# Tuning a nanobody against a PqqD family protein

This site asks a binder to solve two chemical problems at once. Small hydrophobic side chains on its helices offer a surface to cover, while nearby aspartates, glutamates and an arginine need polar partners if they give up their water. The target is a PqqD family protein from an Acidimicrobiia bacterium, and the binder is a nanobody. All structures and outcomes here are model predictions, untested by experiment.

Target sequence: MTKVGPTAEHLIETEVGGDISLYDPTSERVVVLNATASDIWRLCDGEQTLDEVIDLIAKAYDQRPDEIRPHVTTTIEQFREEGFLVS

Starting nanobody, numbered sequentially along the chain: EVQLVESGGGVVQPGGSLRLSCVASRITSSTYYRAWYRQTPGNQRDWLATILGEGRAIYADSVKGRFTVSRDNAKNTVYLQMNSLRPEDTALYYCRDSRRSYWGQGTLVTVSS

Folding the sequences together gives this model.
């Protein structure tokens, strides 16, 4: 099973009001994650599969895994496209 | 490198309560999650609970309603409040930070009748 993450070491992470802000010094961009994206980000530790992340987020937000799967999947794909995850 | 130290274990009667602590060696932000696990001899570690950045907590079905996880960011500490303890809760309890793969020594909880 493919693991999600870990997060890229070059990123500078800060928290503002519970939302994670990512600074990428290679592109000089700041990306602010909303609440759900921030929790997904926290779980991208290289130790959990996509299905495990989906299950945890579903429990955290009191939703069914199938209902939240597209959002979690899209968010992780976006992290990968930006180069924010090692895998 | 962040080291986590578990404490607060001990011997308690069935129906009793204990509060475990998981203290980080340096200041960490809420960009990390913290999770509790337990292990009995001859078995793999079982996940119990995870606490996310805004104190959002997730529990395994086996402990939901009996255990509560909380966080004190000023003290770099996560707590596990264990109520209505049963003999099957006897185990070595570990905490884990989202950015660490090492397991600490854990803290022993014994629930004896």
């Amino acid at each position: 099973m493919t693991k999600v993450g870990p997060t890229a070491e070059h990123l500078i992470e800060t928290e503002v009001g519970g939302d994670i802000s990512l600074y990428d010094p290679t592109s000089e961009r700041v990306v602010v994650l909303n609440a759900t994206a921030s929790d997904i980000w926290r779980l991208c530790d290289g130790e959990q599969t996509l299905d495990e992340v989906i299950d945890l987020i579903a429990k955290a937000y009191d939703q069914r895994p199938d209902e939240i799967r597209p959002h979690v999947t899209t968010t992780i794909e976006q992290f990968r496209e930006e180069g924010f995850l090692v895998s | 490198e962040v080291q986590l130290v578990e404490s607060g274990g001990g011997v308690v009667q069935p129906g009793g309560s204990l509060r475990l602590s998981c203290v980080a060696s340096r200041i960490t932000s809420s960009t990390y999650y913290r999770a509790w696990y337990r292990q009995t001899p001859g078995n793999q570690r079982d996940w119990l609970a995870t606490i996310l950045g805004e104190g959002r907590a997730i529990y395994a079905d086996s402990v939901k309603g009996r255990f509560t996880v909380s966080r004190d960011n000023a003290k770099n500490t996560v707590y596990l409040q264990m109520n209505s303890l049963r003999p099957e809760d006897t185990a070595l309890y570990y905490c884990r930070d989202s950015r660490r793969s090492y397991w600490g020594q854990g803290t022993l909880v014994t629930v004896s009748s």

Initially, the binder's CDR2 lies against the target's helices: L52 touches target D39 and L43, R56 forms a salt bridge with D39, and I58 covers L56, K59 and A60. In CDR1, S30 hydrogen-bonds to target E15 and Y33 rests on R42, L43 and D45. In CDR3, R96 pairs with target E47. This design is the first running best.

## Trial 1: L52R/G53Q

L52R/G53Q, placed in the running best, shifts predicted binding sharply for the worse. The binder loses its leucine against target D39 and L43, and a glycine that only grazes the target gains a side chain. No reliable complex emerges, so neither change can be singled out.

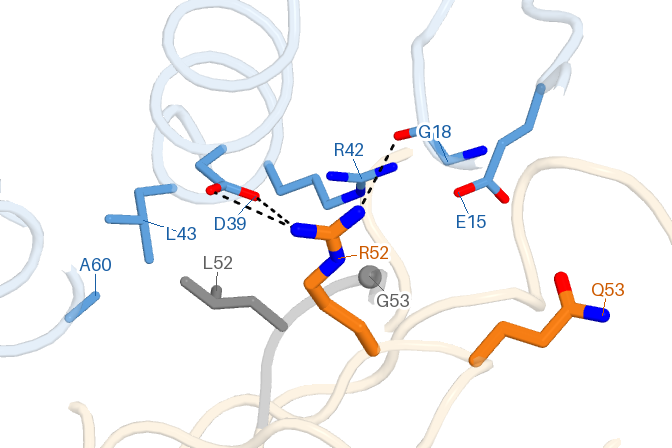
L52R/G53Q near target D39, R42 and L43, with old side chains gray, new ones orange and target residues blue. The close-ups each come from a single predicted structure, whose polar contacts are dashed; some don't hold up in repeat predictions, and the text doesn't count them.

## Trial 2: S30P/I58T

The predicted outcome of S30P/I58T is a loss. Binder S30 hydrogen-bonds to target E15 and, through its backbone, to R42; proline merely rests against E15. The shorter T58 keeps target K59 and A60 but misses L56. Either sacrifice could matter, and a new contact from binder T31 to target E13 does not compensate.

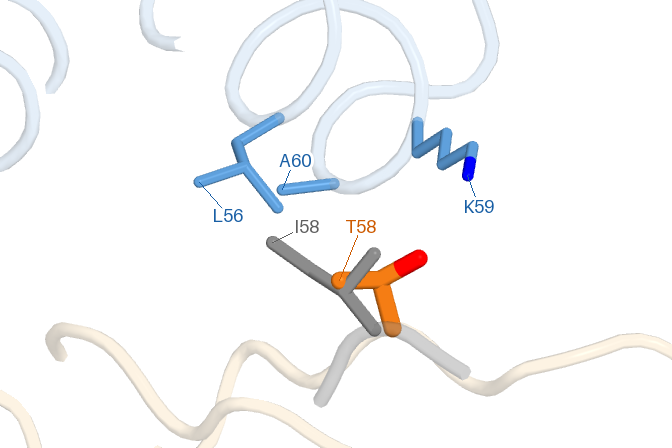
I58T beside target L56, K59 and A60.

## Trial 3: S30K/G53E

Next to the running best, S30K/G53E is predicted to bind about equally well. The pose shifts, and binder K30 trades serine's hydrogen bonds for a salt bridge with target E13 and a bond to the A8 backbone. Binder E53 pairs with target R42 but approaches the like-charged E15, while binder W47 leaves target L56. Gains and costs seem to cancel, and neither change is kept.

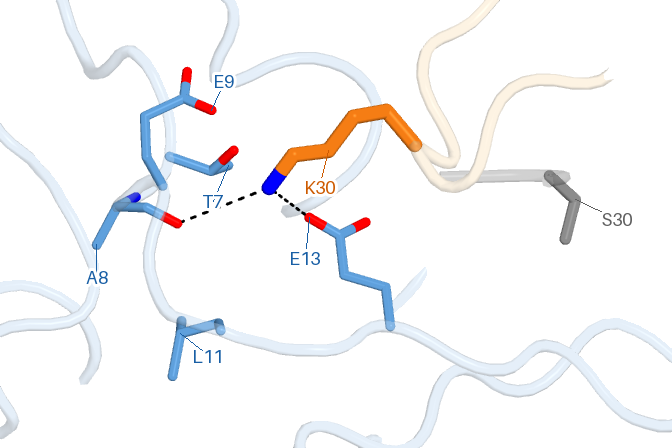
S30K near target A8 and E13, with the old binder laid onto the new pose.

## Trial 4: G53L/S98L

G53L/S98L performs worse than the running best in the model. Both original residues hardly meet the target. Binder L53 now leans on target R42, while L98 leaves the vicinity of R42 and D45 to contact K59. The nanobody sits in a different pose, so these contacts are not simple additions to the old interface.

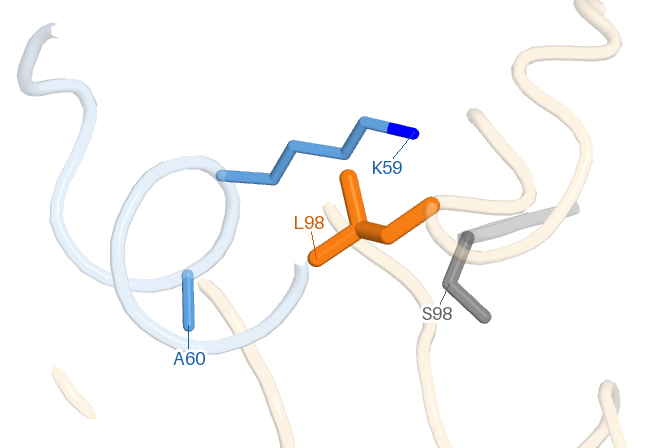
S98L near target K59 and A60, with the old binder laid onto the new pose.

## Trial 5: L52R/G53R

L52R/G53R is expected to bind far more weakly than the running best. Adjacent arginines might suit target D39, but they also bring bulk and positive charge toward target R42. That is only a possible cause, since the model finds no convincing placement.

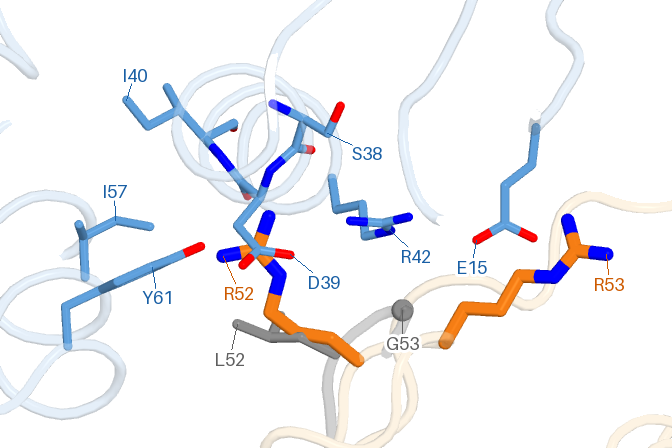
L52R/G53R laid onto the earlier pose, near target E15, D39 and R42.

## Trial 6: R56T

Frankly, R56T looks like a step backward in predicted binding. The binder's arginine pairs with target D39 and lies along A60 and Y61, whereas threonine reaches only A60. This lone change suggests that the position benefits from length and positive charge, although it cannot separate the two.

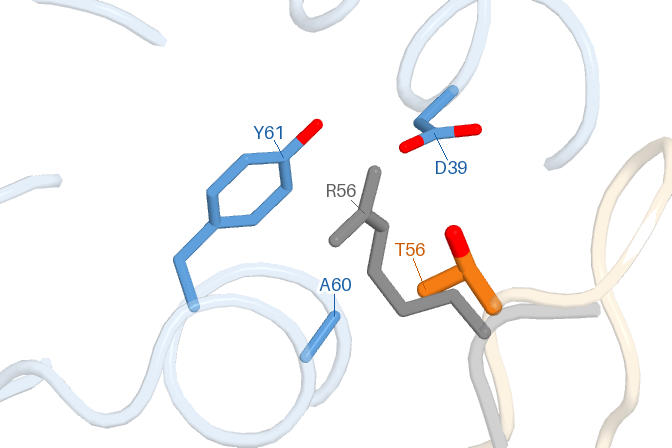
R56T beside target D39, A60 and Y61.

## Trial 7: G53D/I58F

Introducing G53D/I58F shifts computed binding very unfavorably. Aspartate adds negative charge near target E15 and D39, and phenylalanine puts a rigid ring where isoleucine fits against target L56, K59 and A60. With no trustworthy pose, repulsion and poor fit remain guesses.

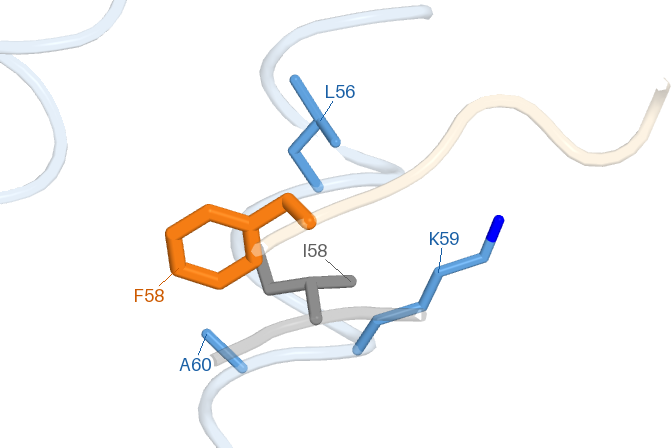
I58F beside target L56, K59 and A60.

## Trial 8: E54S/I58H

For E54S/I58H, the predicted result is a large loss. Serine shortens the binder side chain that touches target G18, and histidine offers a polar ring to the hydrophobic L56 and A60. That mismatch may contribute, but the variant has no dependable structure to inspect.

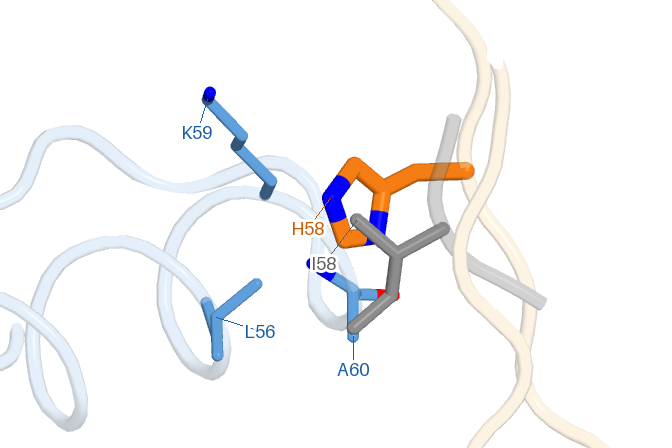
I58H beside target L56, K59 and A60.

## Trial 9: S30R/I58W

Compared with the running best, S30R/I58W is modelled to bind much worse. Arginine replaces the serine bonded to target E15, tryptophan replaces the isoleucine on the helix, and the complex becomes uncertain. Since lysine is tolerated at binder position 30 in trial 3, suspicion leans toward the bulky tryptophan.

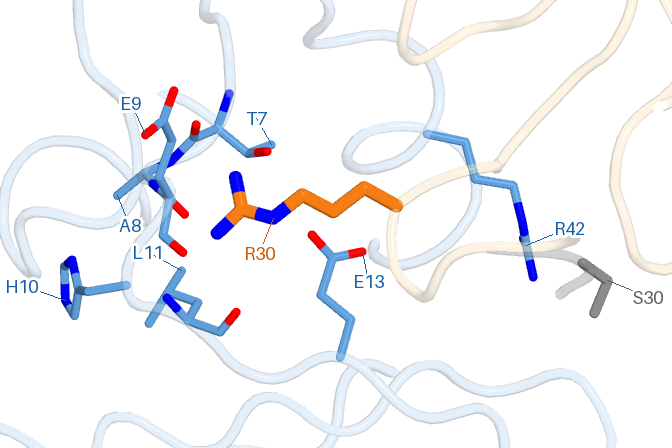
S30R laid onto the earlier pose, near target E9, E13 and R42.

## Trial 10: L52Q/E54R

Against the target, L52Q/E54R is predicted to perform far below the running best. Glutamine makes the contact with target L43 polar, and arginine reverses the binder's charge beside target G18. The model cannot settle on a pose, leaving the cause open.

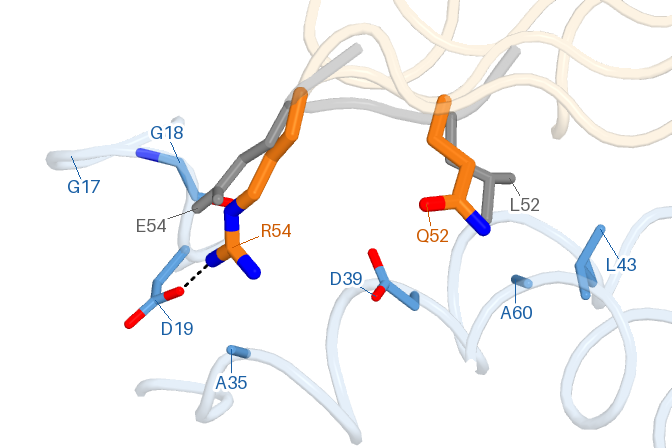
L52Q/E54R near target G18, D39 and L43.

## Trial 11: Y32Q/I58W

Y32Q/I58W will presumably bind much more weakly than the running best. Again there is no credible complex. Binder Y32 only brushes target R42, whereas I58 is well engaged, so the recurring tryptophan is the likelier cause, though the tyrosine could help shape its own loop.

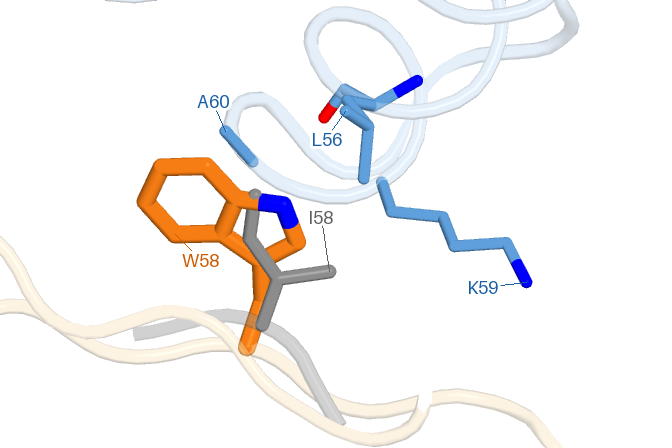
I58W beside target L56, K59 and A60.

## Trial 12: L52N/S98L

In the model, L52N/S98L looks like a long step backward. The variant has no well-defined pose, although S98L still allows one in trial 4. This hints that the short, polar asparagine replaces leucine poorly against target D39 and L43.

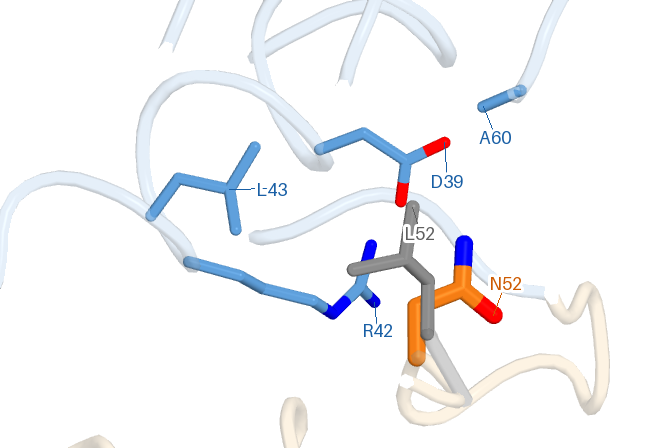
L52N laid onto the earlier pose, near target D39, R42 and L43.

## Trial 13: S98T/R99K

Placed in the running best, S98T/R99K shifts predicted binding favorably. Binder R99 hardly reaches target T7 and E13, but lysine hydrogen-bonds to T7 and forms a salt bridge with E13. T98, like the serine, only skims target R42 and D45. Binder Y33 gives up target L43 and D45 and bonds to E13.

The lysine's compact charged tip may suit this acidic edge, though the paired changes share the credit. Both are carried forward.

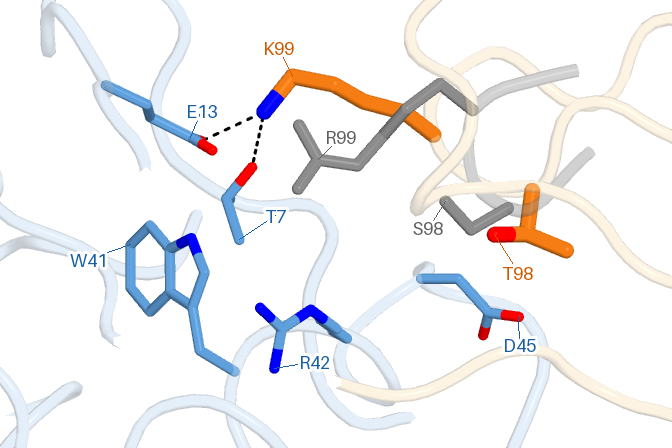
S98T/R99K near target T7, E13, R42 and D45.

## Trial 14: Y33N

The computed outcome of Y33N is an improvement. Asparagine keeps the tyrosine's hydrogen bond to target E13 and its contact with R42, so local contacts do not explain the gain. The pose shifts, letting binder framework residue Y37 bond to target D45 and Q48 and rest on E47, while binder L52 leaves L43 and R56 leaves Y61. The benefit probably lies in this reseating, and Y33N joins the running best.

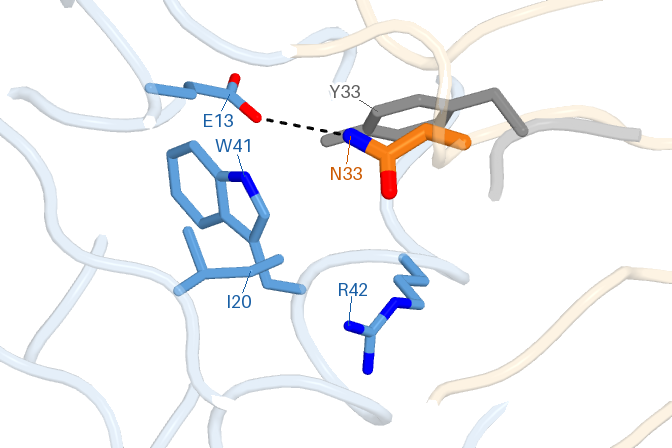
Y33N beside target E13, I20 and R42.

## Trial 15: N33S/L52Y

Next to the running best, N33S/L52Y is predicted to bind far worse. Serine may be too short to reach target E13, and tyrosine may crowd D39, where leucine sits. No secure pose is available to check either idea, but the result resembles those of the earlier L52 variants.

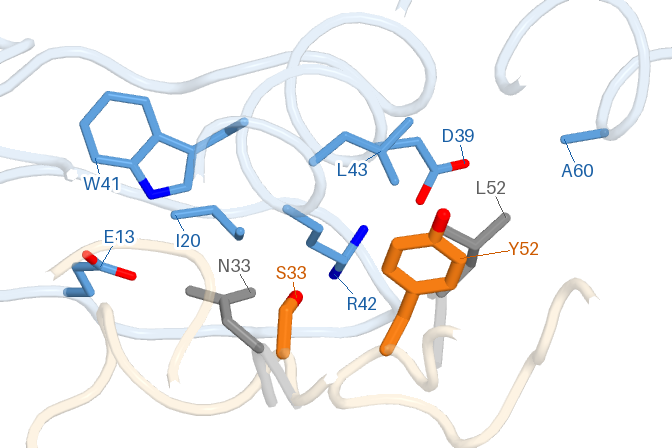
N33S/L52Y laid onto the earlier pose, near target E13, D39 and R42.

## Trial 16: I51Y/K99L

I51Y/K99L is computed to perform on par with the running best. Binder position 51 stays peripheral. Leucine surrenders the lysine's bonds to target T7, A8 and E13 and touches E9, and binder L52 and G53 lose target D39. However, binder R34 takes over the salt bridge to E13, despite nearing target R42, which may offset the losses. Neither change is kept.

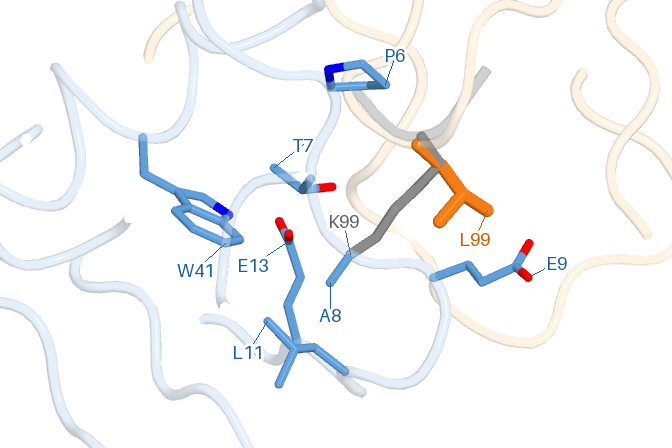
K99L near target T7, A8, E9 and E13.

## Trial 17: S30P

S30P alone is expected to bind far more weakly than the running best. Binder S30 now rests on target E13, whereas proline makes no lasting contact, and binder E54 loses its bond to the target G18 backbone. These losses seem small for such a drop. Proline's constrained backbone may distort CDR1, which would also fit trial 2.

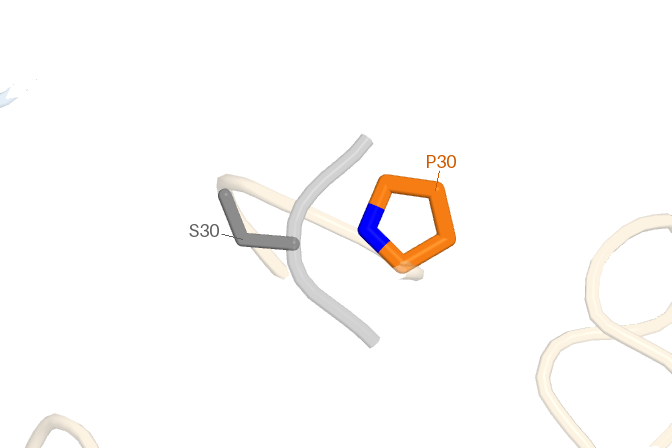
S30P with the old binder laid onto the new pose and no target residue close enough to draw.

## Trial 18: N33Y/S101R

In the model, N33Y/S101R looks like an improvement. The restored tyrosine keeps target R42 but lacks asparagine's bond to E13. Binder R101 reaches target V86, where serine had no steady partner, and K99 adds contact with target E9, although binder R56 now nears the like-charged R42. Arginine's reach may help, but its effect is not isolated. Both changes are kept.

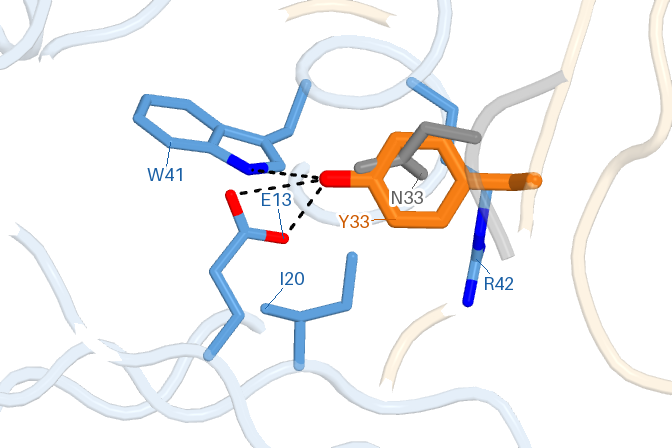
N33Y beside target E13, I20 and R42.

## What this target asks of a binder

The design from trial 18 is the best overall and is predicted to bind far better than the start. With position 33 back to tyrosine, it differs only by S98T/R99K/S101R.

Final nanobody: EVQLVESGGGVVQPGGSLRLSCVASRITSSTYYRAWYRQTPGNQRDWLATILGEGRAIYADSVKGRFTVSRDNAKNTVYLQMNSLRPEDTALYYCRDTKRRYWGQGTLVTVSS

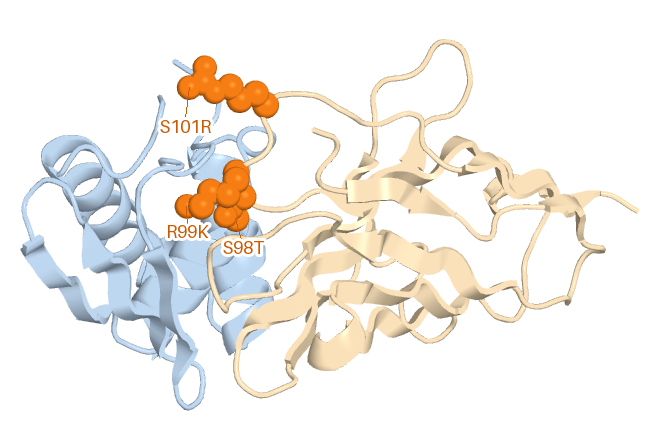
The final complex, with the target pale blue, the binder pale orange and side chains that differ from the start as orange spheres.

The predictions favor aliphatic side chains against the target's helices: binder L52 on D39 and I58 on L56 and A60. Every variant replacing either fares worse, though always with a second change present.

They also favor positive partners for the target's acids. Binder R56 pairs with D39, R96 with E47, R71 with E15 and K99 with E13, although R34 may be able to fill that last role. Hydroxyl groups suit the polar loops, with binder T98 bonding to target T7 and Y37 to D45 and Q48. Tyrosine and asparagine can each cover target R42 from position 33, and the long R101 extends the interface to V86.

The predictions argue against proline at binder position 30, shortening R56 to threonine, polar or bulky replacements for L52, and rings at position 58. Glycine remains the cautious choice at 53, where no variant brings a gain.